The target is a bacterial restriction endonuclease subunit S, or possibly one domain of it, the kind of subunit that recognizes DNA in type I restriction systems. The site runs along a long helix near its C-terminus and takes in a neighboring helix and the N-terminal segment.

Target sequence: MQQIFSQKLRFKDDDGWEFPEWKTRALGDVATFLDGRKMQIKESDRAKMKGHYPYYGASGIIDYVNNYIFDEDIILLGEDGENILSRNLPLAFKVSGKCWVNNHAHVIRPDDETNIDFLAQYLDNISYTKYNTGTAQPKLNQEVCKSIPLLLPILPEQTKIANFLTVIDNKITQAQAQLEAVKRYKKGLLQQMFV

The starting design is an 80-residue minibinder: MENLSPEERKLVGLKRLKDFQIKAGIILNGGFPGTPEEREKMIKAAEKMMEEFSKDDSQEAKEHYELVKDMYERLKAMRQ

Computed backbone of the complex, before any changes:
């Protein structure tokens, strides 16, 4: 037996104590779905609306337009398509600032007791196979999504986890930049060898 | 993989740590996916990460090693 979970690198509260047990909550009880505001823009109409605001589909930016319908921190959850099952791309992700969202993603605003960075990571890391209601192509119905059970810590623990993940993300970004710089340098050396 | 440059190994290691922290945290608290098979995958991933972090003497690697070790031992304790 023995207590091996109380190491200094474990997430504990500011007084060094373990956080309470995580509790099951339905997604619809900890977040609001803003799907009523999303809108598809036909490609021919988008050609007349080019601009700098991202236009999101089910798995990311698909165009840039000259107007927006959201200007807040939200989570997009892909609503249809093979990515629901294949997971080749992120299915759930945070978006900040001015954007437009088409009719292929759910728009989710967490409540005040739910950290958006934590929830976005959580939602991208669960399986959706049993929530799929599509036949010809995978689909996540809004009401089914609201019923998804999430096992959530209290907000202070969510925040510590999210902050740690942000630190790792920044290190990943820096490591990617360093790797690309090394690749460019090696390519330059090889080109000099053939001059 | 094992033929990676030092820069590539660092990037792969950080991505593995992030993925492990999320998934192992969910499993340890009874979330999805919590099957015995997923638990064993996370245990094996932890063992590999601990081996890689132990090769690095930096304070950062030592901190990452201890984080992974803590979660690894909690996952093994769930094995009933």
């Amino acid at each position: 037996m023995q207590q091996i979970f109380s190491q200094k690198l474990r997430f504990k509260d500011d007084d060094g104590w373990e956080f309470p047990e995580w509790k099951t909550r339905a997604l619809g009880d900890v977040a609001t779905f803003l799907d009523g505001r999303k809108m598809q823009i036909k490609e021919s109409d988008r050609a007349k609306m080019k601009g700098h605001y991202p236009y999101y589909g089910a798995s990311g930016i698909i165009d840039y337009v000259n107007n927006y319908i959201f200007d807040e921190d939200i989570i997009l959850l892909g609503e249809d398509g093979e990515n629901i099952l294949s997971r080749n791309l992120p299915l759930a992700f945070k978006v900040s600032g001015k954007c437009w969202v088409n009719n292929h993603a759910h728009v989710i605003r967490p409540d005040d007791e739910t950290n958006i960075d934590f929830l976005a990571q959580y939602l991208d890391n669960i399986s959706y196979t049993k929530y799929n209601t599509g036949t010809a192509q995978p689909k996540l119905n809004q009401e089914v999504c609201k019923s998804i059970p999430l096992l959530l810590p209290i907000l202070p623990e969510q925040t510590k986890i999210a902050n740690f993940l942000t630190v790792i993300d920044n290190k990943i970004t820096q490591a990617q930049a360093q790797l690309e710089a090394v690749k460019r340098y090696k390519k330059g050396l090889l080109q000099q060898m053939f001059v | 993989m094992e033929n990676l440059s030092p820069e590539e190994r660092k990037l792969v290691g950080l991505k593995r740590l992030k993925d492990f922290q999320i998934k192992a945290g969910i499993i340890l608290n009874g979330g999805f996916p919590g099957t015995p098979e997923e638990r064993e995958k996370m245990i094996k991933a932890a063992e590999k990460m601990m081996e890689e972090f132990s090769k690095d003497d930096s304070q950062e690697a030592k901190e990452h090693y201890e984080l992974v070790k803590d979660m690894y031992e909690r996952l093994k304790a769930m094995r009933q």

Every structure and binding effect here is predicted by computation, and none is measured. Each mutant is compared with the baseline, the best design so far.

The first change is E60N, in the binder's third helix, where the glutamate forms a salt bridge with target K171. The mutant is predicted to bind more weakly. It has no reliable docked position, plausibly because neutral asparagine cannot supply the charge pairing.

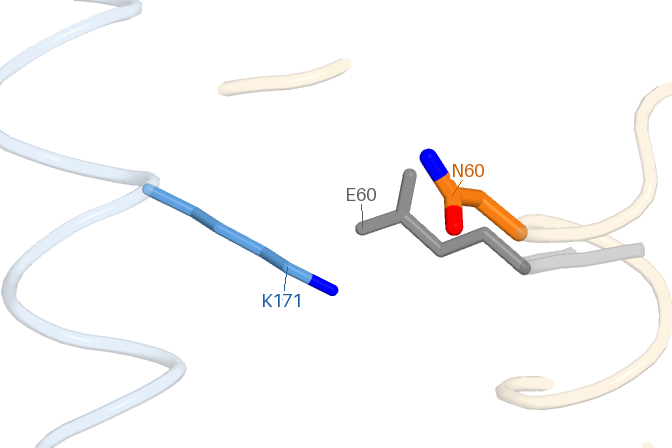
E60N beside target K171, overlaid on the baseline pose, with the old side chain gray, the new one orange and target residues blue. Dashes in these pictures mark polar contacts in a single prediction; the text counts only contacts that most of the models share.

I22D replaces a first-helix isoleucine that rests against target N125 and L165. This is predicted to weaken binding, and the complex becomes uncertain. A carboxylate beside a leucine would probably shed water without adequate compensation.

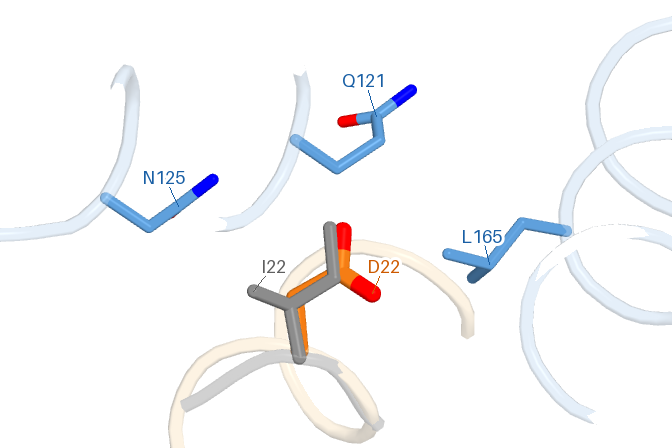
I22D overlaid on the baseline pose, with target Q121, N125 and L165.

In the loop after the first helix, N29P removes an asparagine that lies against target W22 and hydrogen bonds to it. Predicted binding weakens, with no convincing placement of the binder. Proline lacks the side-chain amide and restricts the backbone, and either could be responsible.

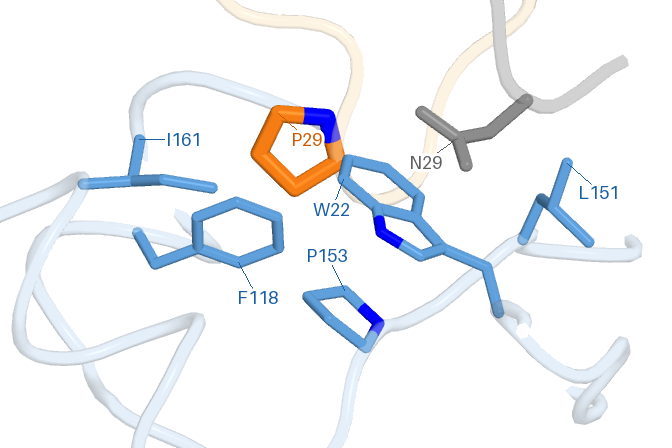
N29P overlaid on the baseline pose, with target residues including W22, F118 and L151.

E63D shortens a third-helix glutamate that has no consistent contact with the target. Binding is predicted to stay about the same. The aspartate only grazes target A175, so the position seems to contribute little in this pose.

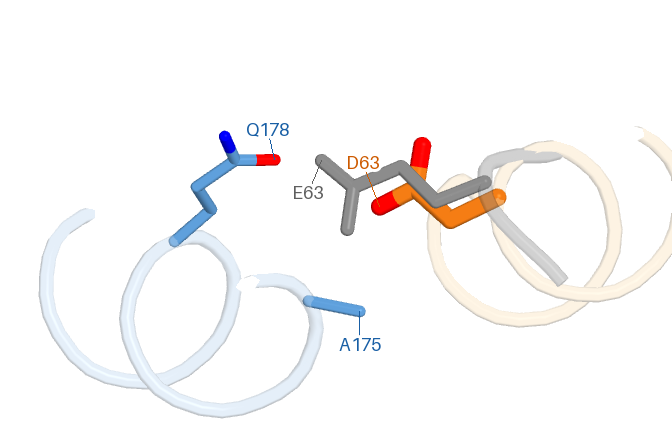
E63D near target A175 and Q178, with the old binder overlaid on the new pose.

Q21Y puts an aromatic ring in the first helix, where glutamine contacts target F164. The mutant is predicted to bind much more tightly and becomes the baseline. Tyrosine touches both F164 and I168 of the target, and the binder shifts, bringing its D70 against target K8 and its M71 against target L9. The ring likely covers this hydrophobic patch better than a polar amide does.

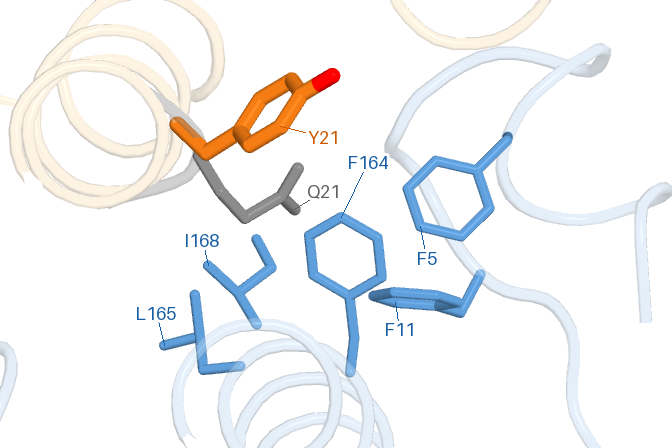
Q21Y with target F5, F11, F164, L165 and I168.

One turn earlier, K18F replaces a lysine that hydrogen bonds to target Q121, forms a salt bridge with D169 and lies along I168, D169 and I172. The change is predicted to weaken binding greatly, leaving no dependable model of the complex. Lysine apparently does two jobs, packing with its stem and pairing with its charged tip, and phenylalanine could only do the first.

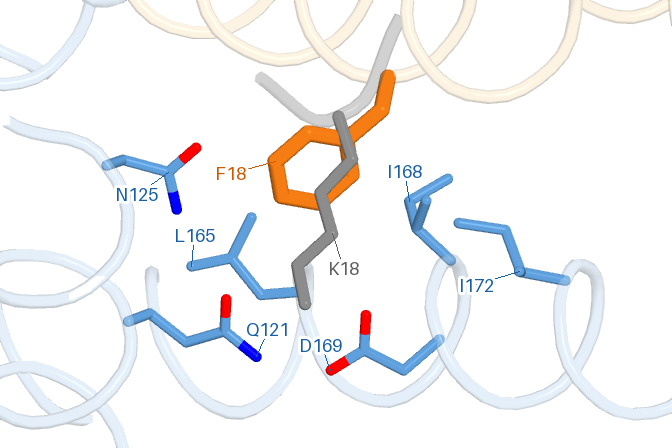
K18F with target residues including Q121, I168, D169 and I172.

K23E reverses the charge of a first-helix residue that leans on target N125. Much weaker binding is predicted. The glutamate finds no lasting partner and the pose moves, separating binder Y21 from target I168, binder I22 from Q121 and binder E60 from K171. An acid may suit this spot poorly, with the damage spreading through the altered docking.

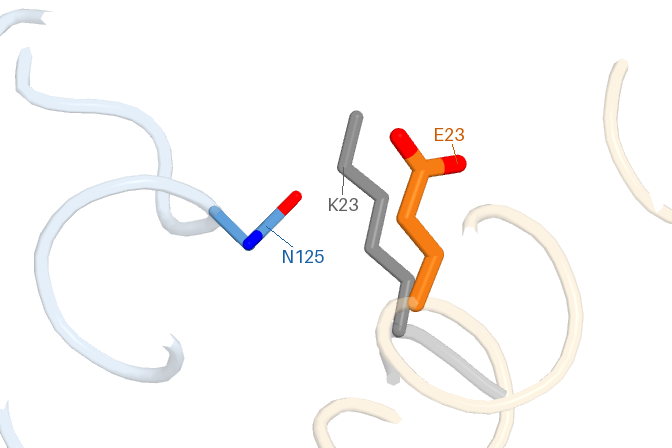
K23E beside target N125.

K23L exchanges the same lysine, with its contact to target N125, for a hydrophobic residue. This mutant is predicted to bind more weakly. Leucine still touches N125, and binder N29 even gains a hydrogen bond to target R10, so the contacts do not explain the loss. Together with K23E, it may indicate a preference for a hydrogen-bond donor.

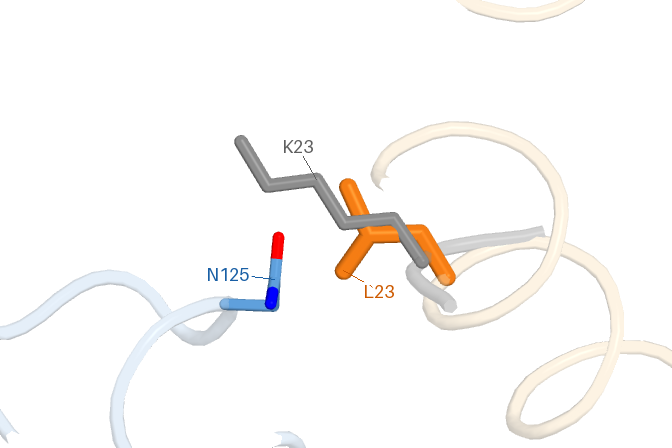
K23L beside target N125.

I22G removes a side chain that, in this baseline, touches target Q121, N125 and L165. Predicted binding is essentially unchanged. Glycine just brushes L165, while binder K18 loses its hydrogen bond to target Q121 and binder D70 leaves target K8. The isoleucine seems dispensable, which suggests that I22D suffered from the added charge, although it was tried on an earlier baseline.

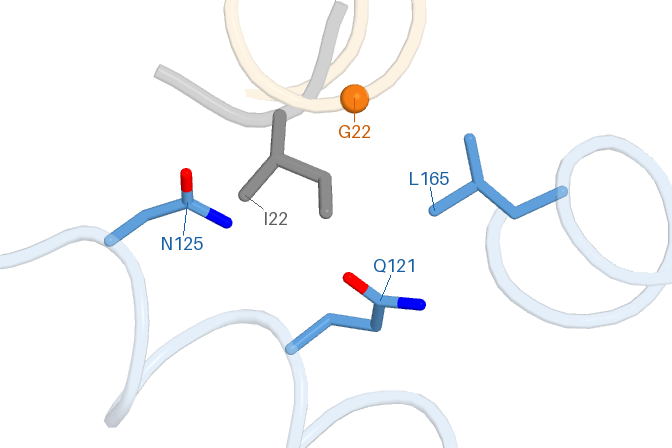
I22G with target Q121, N125 and L165.

L14N makes a polar residue of the first-helix leucine that sits against target K171 and I172. The prediction is a large loss of binding, and the binder cannot be placed with any certainty. Leucine probably seals against the isoleucine and the lysine's hydrocarbon stem, surfaces that offer an amide little.

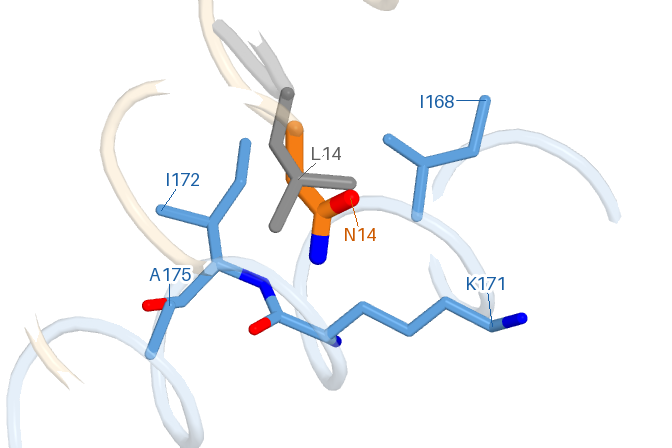
L14N overlaid on the baseline pose, with target I168, K171, I172 and A175.

Near the start of that helix, E7F replaces a glutamate lying against target L179 and V182. It is predicted to weaken binding. The ring keeps those neighbors and adds target Q178, but binder Y21 loses target I168 and binder D70 loses target K8. Bulk at this end may disturb the fit farther along.

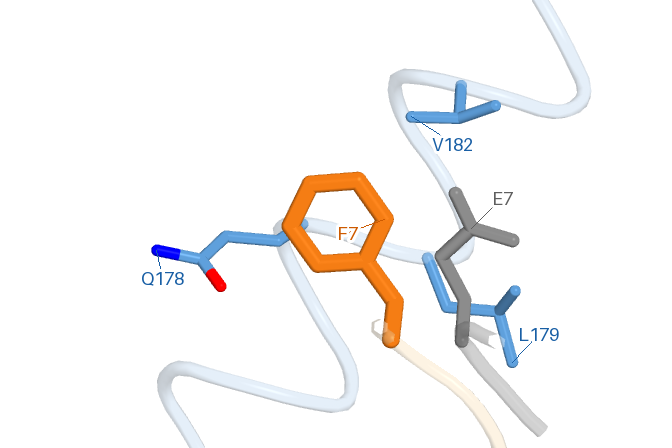
E7F with target Q178, L179 and V182.

K15W enlarges a first-helix residue that touches target I172. The mutant is predicted to bind about as tightly as the baseline. Tryptophan reaches only that same isoleucine, and binder D70 parts from target K8. The larger ring seems to find no additional surface to cover.

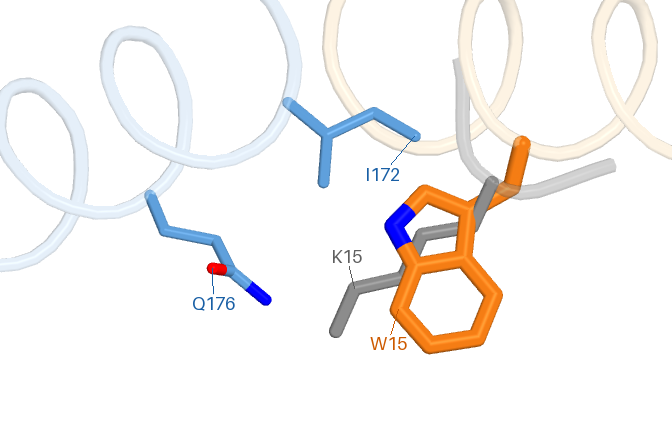
K15W with target I172 and Q176.

P33T changes a binder loop proline that makes only glancing contact with target I126. Weaker binding is predicted. Threonine has no persistent target contact, and the pose shifts: binder Y21 trades target I168 for L165, and binder D70 loses target K8. The proline may matter mainly for holding the loop's shape.

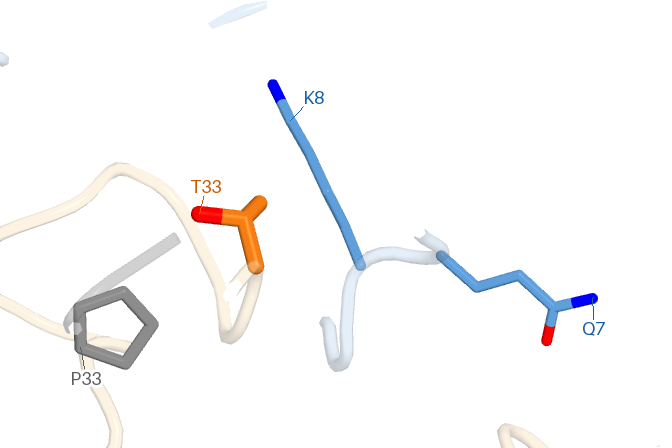
P33T near target Q7 and K8, with the old binder overlaid on the new pose.

K23H returns to the binder lysine that rests on target N125. The change is predicted to strengthen binding and joins Q21Y in the baseline. Histidine keeps that contact and adds a hydrogen bond to the N125 backbone, though binder I22 no longer touches target Q121. A well-placed donor, which neither glutamate nor leucine offers, is the likely advantage.

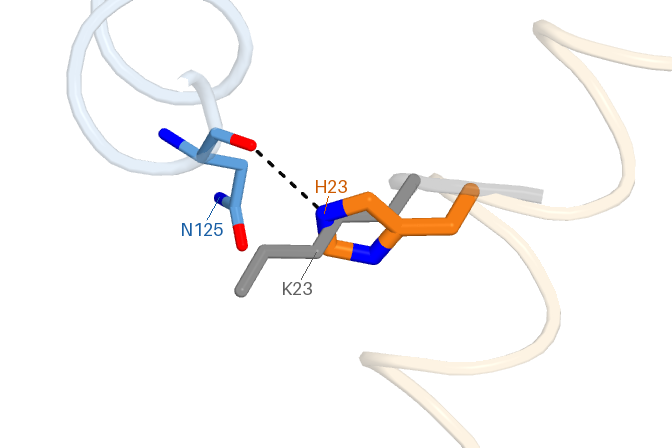
K23H beside target N125.

L28P alters the loop after the binder's first helix, where leucine contacts target L9. This mutant is predicted to bind far more tightly and becomes the baseline. The binder settles into a different pose, with the proline against target L151. Binder K10, K18 and Y21 gain contacts with target A175, L165 and L9, respectively, while binder L11, Y21 and I22 give up target I172, I168 and L165. Proline may restrain the loop in a shape that seats the helix better, though its own contact cannot be separated from the rearrangement.

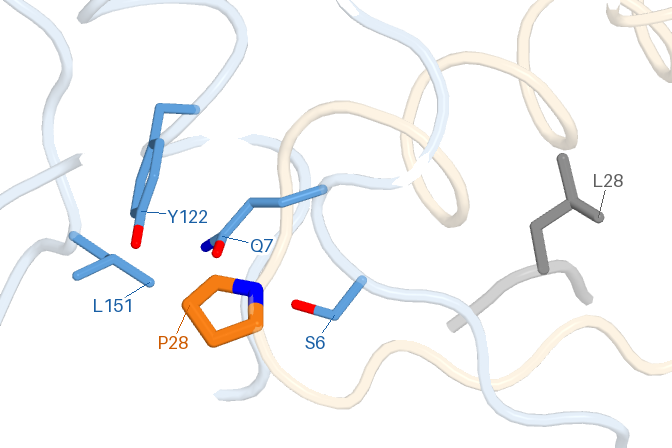
L28P with target S6, Q7, Y122 and L151, the old binder overlaid on the new pose.

The best design therefore carries Q21Y, K23H and L28P. It is predicted to bind much more tightly than the start, with a confidently modelled interface.

Final sequence: MENLSPEERKLVGLKRLKDFYIHAGIIPNGGFPGTPEEREKMIKAAEKMMEEFSKDDSQEAKEHYELVKDMYERLKAMRQ

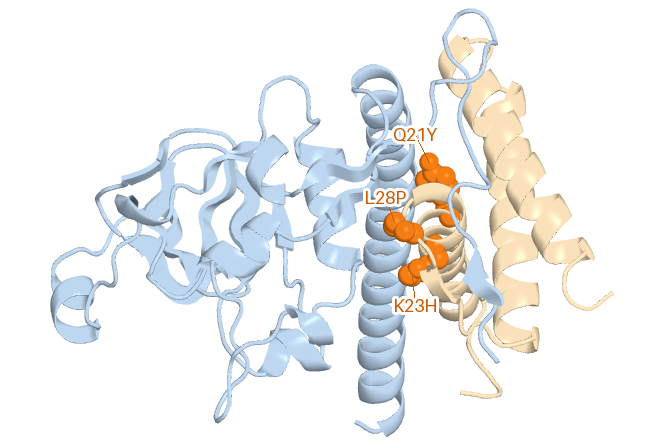
The final complex, with the target pale blue, the binder pale orange and the changed side chains as orange spheres.

The predictions favor a binder helix laid along the target's long helix, with hydrophobic packing supported by specific polar partners. Binder position 14 suits a leucine against target K171 and I172. Position 18 suits a lysine that crosses target I168 and I172 to reach D169 and Q121. Position 21 favors an aromatic ring, which in the final model sits among target L9, I161, F164 and L165. Binder M49, L67, V68 and M71 also gather around target F164, although these positions are untested.

Proline is favored at binder position 28 and, over threonine, at 33. Histidine does best of the residues tried at 23, although its contact with target N125 is not a steady feature of the final model. An acid near target K171 also appears useful, supplied by binder E60 at the start and by E52 at the end.

The predictions argue against acids at binder positions 22 and 23, a polar replacement for L14, and proline at 29. Added hydrophobic bulk seems to need the right location: it is favored at 21, makes little difference at 15, and is predicted to weaken binding at 7 and especially at 18, where it displaces a charged partner of the target.